# Mutational analysis of an antibody Fv against a DUF4440 domain-containing protein

The starting design was an antibody Fv set against a largely helical surface of a DUF4440 domain-containing protein from Chloroflexota. All structures and binding changes were computed by a model that assessed predicted interfaces, and none was measured.

Target sequence: MSADPNIDEIVHRHGKAIVSMDIGQIMTDLMPEAMTKLQQAAGGGAAVQIHSYELLGHTRDGEDEVYDVKYIGPQSFTVRARWRRFGSEWKIADADIIARD

Starting design: VH: EVQLVQSGAEVKKPGASVKVSCKASGYIFRGFSIHWVRQAPGQGLEWIGYIFLANLGTTYARKFQGRVTMTADTSTSTVYMELSSLRSEDTAVYYCARGGFLARGVLEYWGQGTLVTVSS VL: DVQVTQSPSSLSASVGDRVTITCRSSQSVTDELGYDYLSWYLHKPGKAPQLLIYEGSLRYSGVPDRFSGSGSGTDFTLTISSLQPEDFATYYCQQGLYYPFTFGQGTKVEIK

Co-folded model of the target and the binder:
């Protein structure tokens, strides 16, 4: 417990990985079910050039930490990511695209 | 640099099968889909299906259901498409193409194509 | 299956001309969040297809700004504002919302 990273820090690490297209880190953060859901729901995805991200909100839902993150690029969109602890690691167990600007 | 390198041209007889390979490099293999698209002589592009590399799940166009199988070898970053019970109308250039990262329907990078000729 | 029909099937134009190609799908390819699952590709003989436009209107990285896409729902347009000699090719639209993904029949653009 005292050695575990802050979930805020892990969420920021994920946001930075998205901006830099660090696919290895992104895949490490995502559970397979969340990957599948995003693959089915995301628009063009691969061609999106995300320049930055902004944490819009955070709520606790039971043992889960739910973050709303806006990704800013040619078209901006907001993801609601449900982070869940698996042993000593936090991973995204579910994700939804909830808004588009 | 993202590259998709396909196996060489094939000549087959009706009733045979063909297996075309597509080796990916320059990116982390998982998290993407590999699609197969063909173009018969004088015709447009026809989507065959894809494999999602995160879970190896496949989706095929109904026209090819029962004749096509897509597989992957993650250790060599290679995807295969096998088409069985070949007919002359299967003569085409077959392309592999990478779909977007955790995305749907956009074919960002394409292999060089593989000519498959079906003739007696 | 969603049919995708391009118009025209072919055209001839001079360098510098404005060219428009239309793409119509048999049902909407726009999802409930407003994403347009419509892409445009350029295909030259002996070469692999190249992505030009995705999500109906977004220009892919490295594509010249003379290429633009517009439209939503069932009707989409690719515009080349000033045709260049290297734009001789066949152009395809493709819908990616419903399986099977389907391409238009292609539009061959010939430079005079």
């Amino acid at each position: 417990m005292s050695a575990d990273p802050n979930i805020d820090e892990i969420v920021h690490r994920h946001g930075k990985a998205i901006v830099s297209m660090d696919i290895g880190q992104i895949m490490t953060d995502l559970m397979p079910e969340a990957m599948t859901k995003l693959q089915q729901a995301a628009g063009g995805g691969a061609a999106v050039q995300i320049h930055s991200y902004e944490l819009l909100g955070h709520t606790r839902d039971g043992e889960d930490e739910v973050y709303d993150v806006k990704y800013i690029g040619p078209q901006s969109f907001t993801v609601r990511a449900r982070w869940r602890r698996f042993g000593s690691e936090w991973k995204i167990a579910d994700a939804d695209i909830i808004a588009r600007d | 640099e993202v590259q998709l390198v396909q196996s060489g041209a094939e000549v087959k007889k009706p009733g045979a099968s063909v297996k075309v390979s597509c080796k990916a490099s320059g990116y982390i293999f998982r998290g993407f889909s590999i699609h197969w698209v063909r173009q018969a002589p004088g015709q447009g592009l026809e989507w065959i299906g894809y494999i999602f590399l995160a879970n190896l799940g496949t989706t095929y166009a109904r026209k090819f259901q029962g004749r096509v199988t897509m597989t992957a070898d993650t250790s060599t970053s290679t995807v295969y498409m096998e088409l069985s019970s070949l007919r002359s109308e299967d003569t085409a250039v077959y392309y592999c193409a990478r779909g977007g990262f955790l995305a749907r329907g956009v074919l960002e990078y394409w292999g060089q194509g593989t000519l498959v000729t079906v003739s007696s | 299956d969603v049919q995708v029909t391009q118009s025209p099937s072919s055209l001839s134009a001079s360098v510098g001309d404005r060219v428009t190609i239309t793409c119509r799908s048999s049902q909407s390819v726009t999802d409930e969040l407003g994403y347009d699952y419509l892409s445009w590709y350029l295909h030259k003989p002996g070469k692999a297809p190249q992505l030009l436009i995705y999500e109906g209107s977004l220009r892919y990285s490295g594509v010249p700004d003379r290429f633009s896409g517009s439209g939503s729902g069932t009707d989409f347009t690719l515009t080349i504002s000033s045709l260049q000699p290297e734009d001789f090719a066949t152009y395809y639209c493709q819908q990616g919302l419903y399986y099977p993904f389907t391409f238009g029949q292609g539009t061959k653009v010939e430079i005079k």

Residues are numbered sequentially along each chain, without an antibody numbering scheme. VH covered a hydrophobic patch: its Ile28, Arg30, Phe32 and Phe101 gathered around target Ile23 and Met27, while its Phe52 and Leu102 met target Met35. VH Tyr50, Ala103 and Arg104 made hydrogen bonds at target Gln39 and Gln40. VL lay against the glycine-rich target loop at Gly43 and Gly44 and reached the strand carrying Ile97 and Arg100. Each round was compared with the baseline, the best design up to that point.

## Round 1: VH V106Y

VH Val106, in CDR-H3, rested against target Gly44. With V106Y, the binder was expected to bind much less tightly, and the mutation was dropped. The variant could not be placed reliably on the target. A glycine loop allows close approach to its backbone, so there may have been too little room for a tyrosine ring.

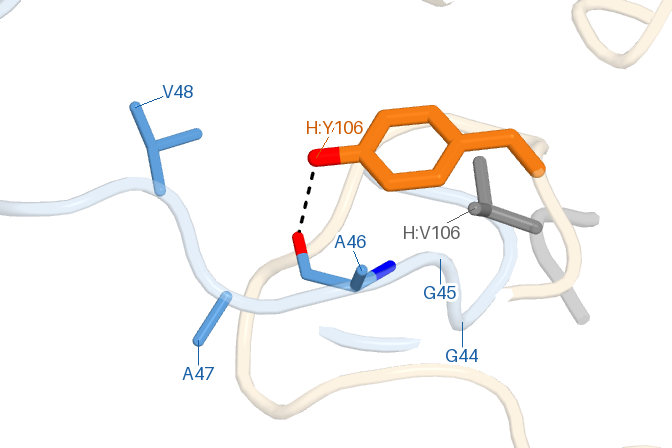
VH V106Y beside target Gly44 to Val48, with the old side chain in gray, the new one in orange and target residues in blue. Each close-up shows one of several predicted models, with close polar atoms joined by dashes; some don't hold up in repeat predictions, and the text doesn't count them.

## Round 2: VH Y50N

VH Tyr50, in CDR-H2, formed a hydrogen bond with target Gln40. For Y50N, predicted binding was far lower, and the baseline stood. No dependable binding orientation emerged. Asparagine can form hydrogen bonds, but it was probably too small to fill the space that tyrosine had occupied.

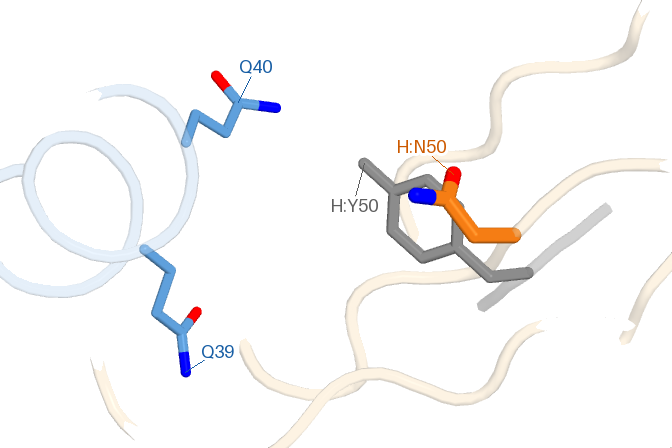
VH Y50N beside target Gln39 and Gln40.

## Round 3: VH Y50F

Y50F removed only the hydroxyl from VH Tyr50, the partner of target Gln40. Following this mutation, the binder was predicted to bind about as tightly as the baseline, which kept its tyrosine. The phenylalanine packed against target Gln39. Taken with Y50N, this suggested that the aromatic ring mattered more than the hydrogen bond.

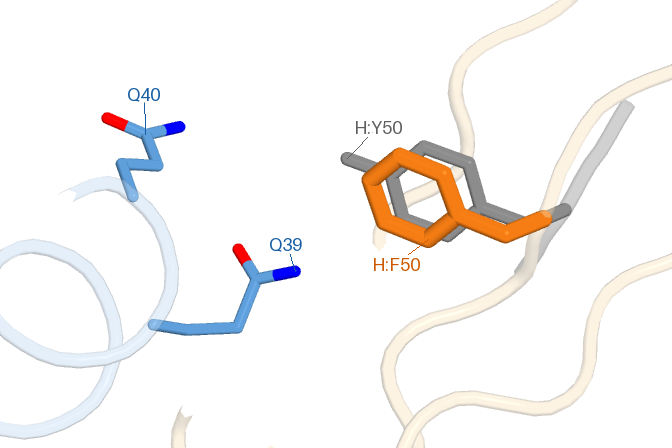
VH Y50F with target Gln39 and Gln40.

## Round 4: VH I28W/VL E55D

VH Ile28, in CDR-H1, touched target Ile23. VL Glu55, in CDR-L2, lay against target Gly44 and hydrogen-bonded to its backbone. The computed effect of I28W/E55D was a large loss of affinity, and neither mutation was kept. The complex could not be modelled with confidence. Tryptophan may have crowded the helix, or the shorter aspartate may have failed to reach the loop, but the two effects were not separated.

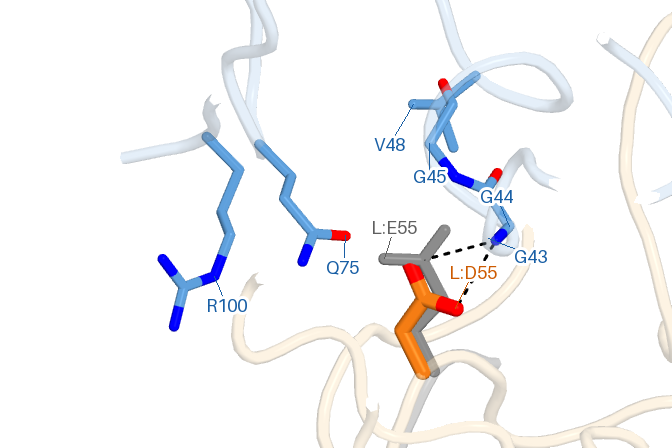
VL E55D near target Gly43 to Gly45, Val48, Gln75 and Arg100.

## Round 5: VH Y50F/E108H

VH Tyr50 bonded to target Gln40, and VH Glu108, in CDR-H3, contacted target Ala46. With Y50F/E108H, the binder was expected to bind far less tightly, and the pair was discarded. Its position on the target was uncertain. Because Y50F alone had been neutral, the loss probably came from replacing the negatively charged glutamate with histidine, either by itself or in this combination.

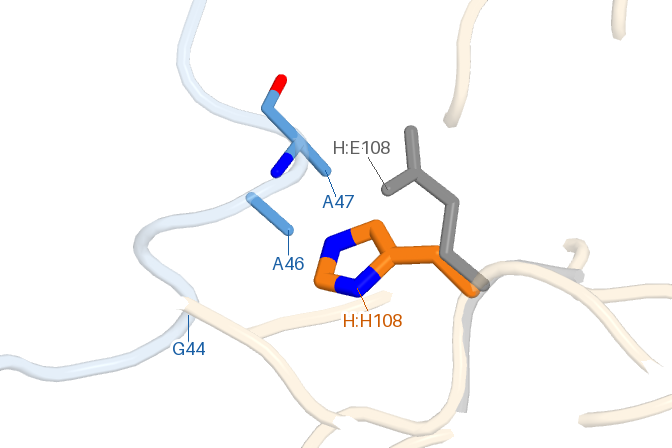
VH E108H, overlaid on the baseline pose, near target Gly44, Ala46 and Ala47.

## Round 6: VH A54Y

VH Ala54, in CDR-H2, only grazed target Met35. For A54Y, predicted binding was much higher, and this variant became the baseline. The tyrosine packed against target Met27, Pro32 and Met35. Flexible methionines and the proline ring make good partners for an aromatic face, so the gain probably came from covering nonpolar surface beyond the reach of alanine. This apparently outweighed the loss of a hydrogen bond between the VH Ala103 backbone and target Gln39.

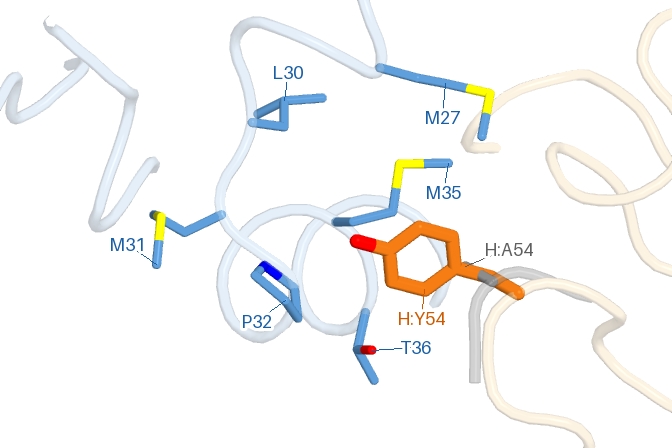
VH A54Y among target Met27, Leu30, Met31, Pro32, Met35 and Thr36.

## Round 7: VH E108F/VL Y54Q

In the new baseline, VH Glu108 had no consistent contact with the target, while the framework residue VL Tyr54 rested on target Gly44. Following E108F/Y54Q, the binder was predicted to bind less tightly, and both mutations were set aside. VH Phe108 likewise found no stable partner. VL Gln54 hydrogen-bonded to the backbone of target Ala46, and VH Phe52 lost its contact with target Met35. The new bond may not have repaid the lost packing, although either mutation could have been responsible.

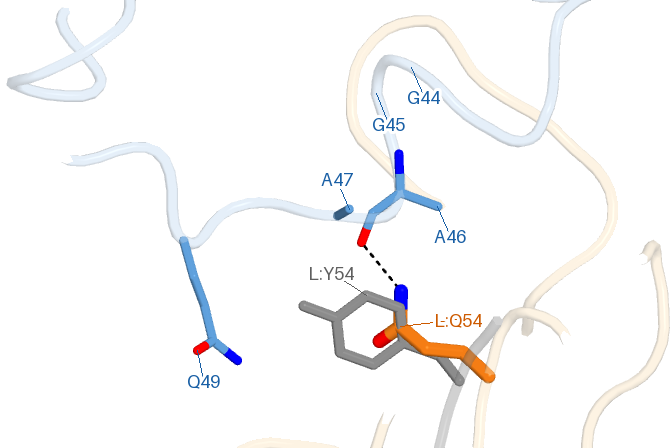
VL Y54Q beside target Gly44 to Ala47 and Gln49.

## Round 8: VL L58F

VL Leu58, in CDR-L2, contacted Gln75 in a target loop. The modelled effect of L58F was lower affinity, so leucine was retained. Phenylalanine touched both Pro74 and Gln75 of the target. These broader contacts did not explain the loss.

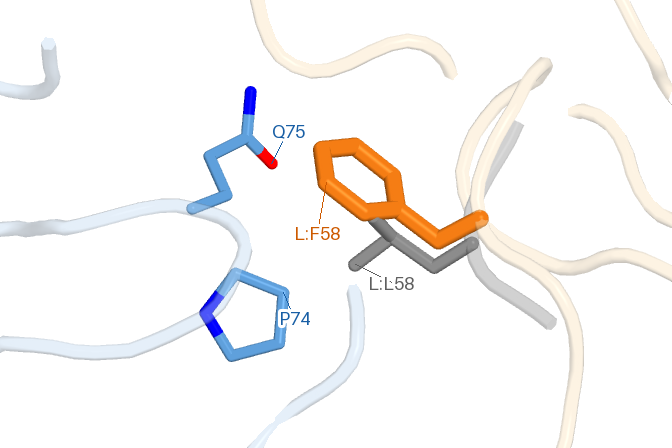
VL L58F beside target Pro74 and Gln75.

## Round 9: VH Y54F/R104S

VH Tyr54 covered target Met27, Pro32 and Met35. VH Arg104, in CDR-H3, packed against target Gln40, bonded to its backbone, and shared a main-chain hydrogen bond with target Ala42. With Y54F/R104S, the binder was expected to bind much less tightly, and the baseline was unchanged.

VH Phe54 kept the same partners as tyrosine. In contrast, VH Ser104 only brushed target Gln39 and Gly43, and VL Tyr35 lost its contact with that glycine. Removal of the long, hydrogen-bonding arginine was therefore the likelier cause, though it was not tested alone.

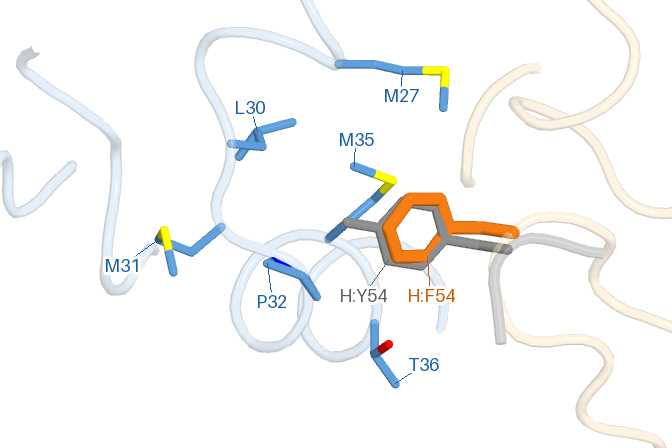
VH Y54F among target Met27, Pro32, Met35 and their neighbours.

## Round 10: VH L102G

VH Leu102, in CDR-H3, sat against Met35, Leu38 and Gln39 on one face of a target helix. For L102G, computed binding was far lower, and the mutation was rejected. The model gave no reliable arrangement for the complex. Glycine probably left a hydrophobic gap and may also have made CDR-H3 more flexible.

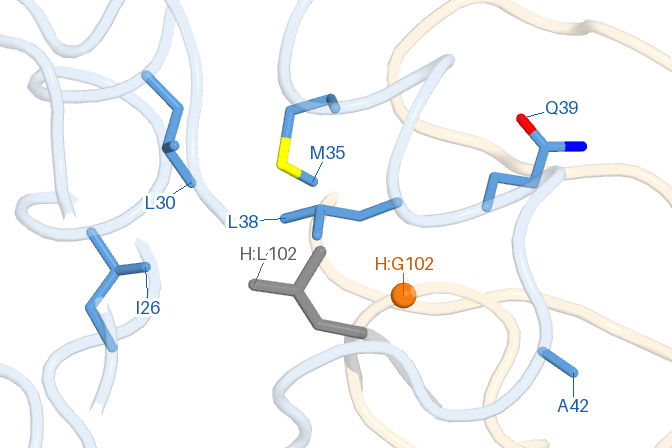
VH L102G among target Ile26, Leu30, Met35, Leu38, Gln39 and Ala42.

## Round 11: VH S33T/VL Y35F

VH Ser33, in CDR-H1, made marginal contact with target Gln39, and VL Tyr35, in CDR-L1, lay against target Gly43 and Arg100. Following S33T/Y35F, the binder was predicted to bind more tightly, and both mutations joined VH A54Y in the baseline.

VH Thr33 packed against target Gln39, while VL Phe35 met target Phe77, Ile97 and Arg100. The added methyl group may have filled a small gap, and the ring without its hydroxyl may have suited the nonpolar strand residues. Neither could be credited separately.

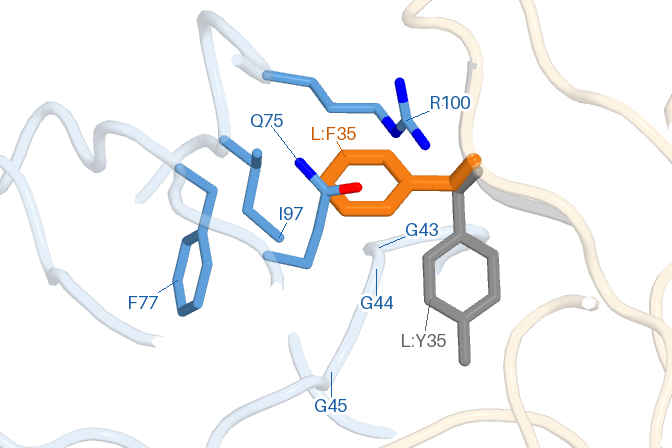
VL Y35F near target Gly43 to Gly45, Phe77, Ile97 and Arg100.

## Round 12: VH I28S/F101V

VH Ile28 touched target Ile23, and VH Phe101, in CDR-H3, contacted target Ile23, Ile26, Met27 and Met35. The predicted effect of I28S/F101V was a steep fall in affinity, and the pair was not carried forward. No trustworthy binding mode was obtained. Both mutations withdrew nonpolar bulk from the same patch, which probably undermined it, but their individual shares were unknown.

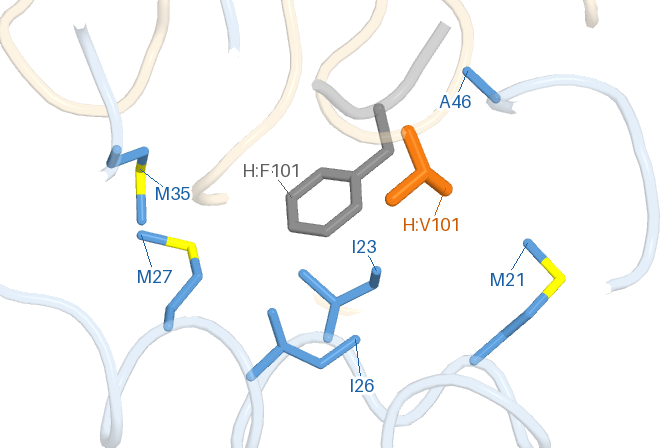
VH F101V among target Met21, Ile23, Ile26, Met27, Met35 and Ala46.

## Round 13: VH G31A/VL F35Y

VH Gly31, in CDR-H1, scarcely reached target Met27 and Met35. VL Phe35, here returned to tyrosine, contacted target Phe77, Ile97 and Arg100. With G31A/F35Y, the binder was expected to bind about as tightly as before, and the baseline was retained.

VH Ala31 packed against target Met27, and VL Tyr35 again lay against target Gly43 and Arg100. Contacts from VH Ala103 to target Gly45 and from VL Leu33 to target Ile98 disappeared, as did a hydrogen bond from the VL Gly34 backbone to target Arg100. The alanine may have offset these losses, or the choice of ring at VL position 35 may have mattered little.

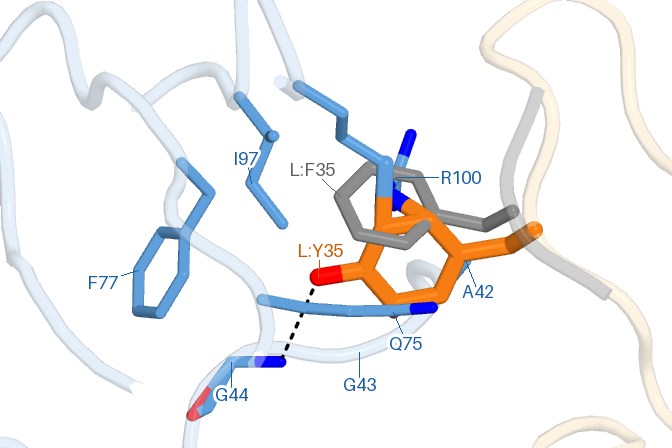
VL F35Y near target Ala42 to Gly44, Phe77, Ile97 and Arg100.

## Round 14: VH Y54T

VH Tyr54 lay across target Met27, Pro32 and Met35. For Y54T, modelled binding was lower, and tyrosine stayed. Threonine still touched target Pro32 and Met35 but no longer reached Met27, which VH Arg30 contacted instead. VH Leu102 also lost its contact with target Gln39. As with alanine at this position, a small side chain appeared to cover the patch less well than a ring.

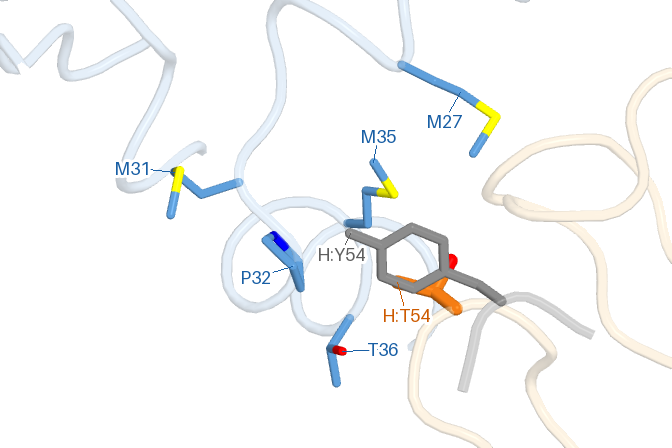
VH Y54T beside target Met27, Met31, Pro32, Met35 and Thr36.

## Round 15: VH G100A/VL D36I

VH Gly100, in CDR-H3, lightly touched target Gln39, and VL Asp36, in CDR-L1, had no persistent target contact. The computed effect of G100A/D36I was higher affinity, and both mutations were adopted.

The new residues made only glancing contacts, VH Ala100 with target Val48 and VL Ile36 with target Arg100. Elsewhere, target Gly44 gained a main-chain hydrogen bond with VH Arg104 and packing from VL Tyr37, and VL Phe35 reached target Ala46. VH Phe101 lost target Met27, and VH Ala103 lost target Gly45. The benefit may thus have been indirect, through a better fit around the glycine-rich loop, and could not be assigned to either mutation.

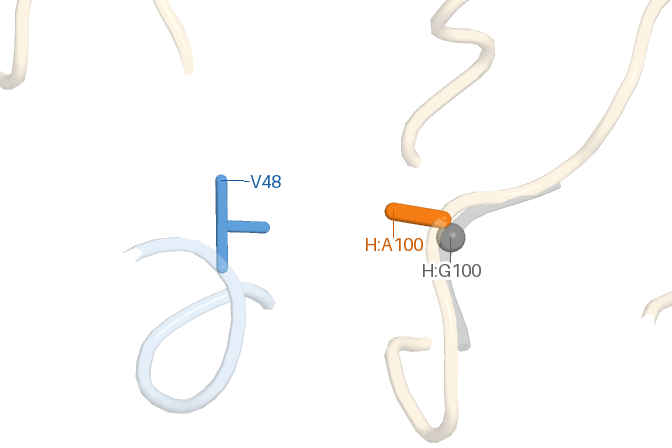
VH G100A beside target Val48.

## The final design and what the predictions favored

The best design came from round 15 and carried VH S33T/A54Y/G100A and VL Y35F/D36I. It was predicted to bind far more tightly than the starting design, with a confidently modelled interface.

Final design: VH: EVQLVQSGAEVKKPGASVKVSCKASGYIFRGFTIHWVRQAPGQGLEWIGYIFLYNLGTTYARKFQGRVTMTADTSTSTVYMELSSLRSEDTAVYYCARGAFLARGVLEYWGQGTLVTVSS VL: DVQVTQSPSSLSASVGDRVTITCRSSQSVTDELGFIYLSWYLHKPGKAPQLLIYEGSLRYSGVPDRFSGSGSGTDFTLTISSLQPEDFATYYCQQGLYYPFTFGQGTKVEIK

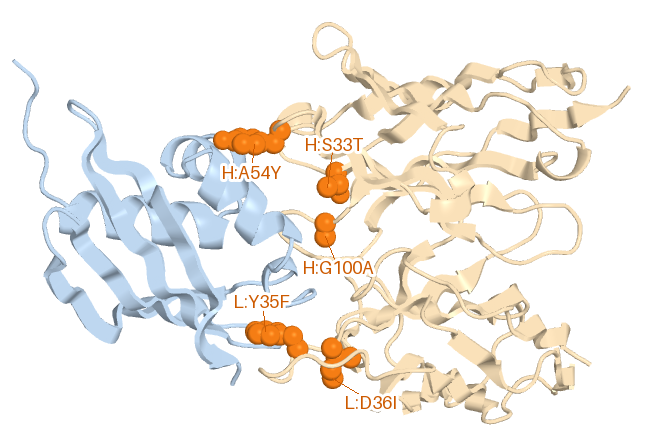
The final complex, with the target in pale blue, the binder in pale orange and side chains that differ from the start as orange spheres.

The predictions chiefly favored large nonpolar side chains over the target surface formed by Ile23, Ile26, Met27, Pro32, Met35 and Leu38. Single mutations supported tyrosine at VH 54 and leucine at VH 102, and a paired mutation supported keeping VH Ile28 and Phe101. Beside target Gln39 and Gln40, the model preferred an aromatic ring at VH 50, with or without a hydroxyl, and probably a long hydrogen-bond donor, arginine, at VH 104.

Threonine at VH 33 with phenylalanine at VL 35, and alanine at VH 100 with isoleucine at VL 36, were favored as pairs. Near the target loops, the predictions favored keeping valine at VH 106 and leucine at VL 58 and, less certainly, VH Glu108, VL Tyr54 and VL Glu55. They argued against shrinking the side chains that covered the helices, and against aromatic bulk at VH 106 or VL 58.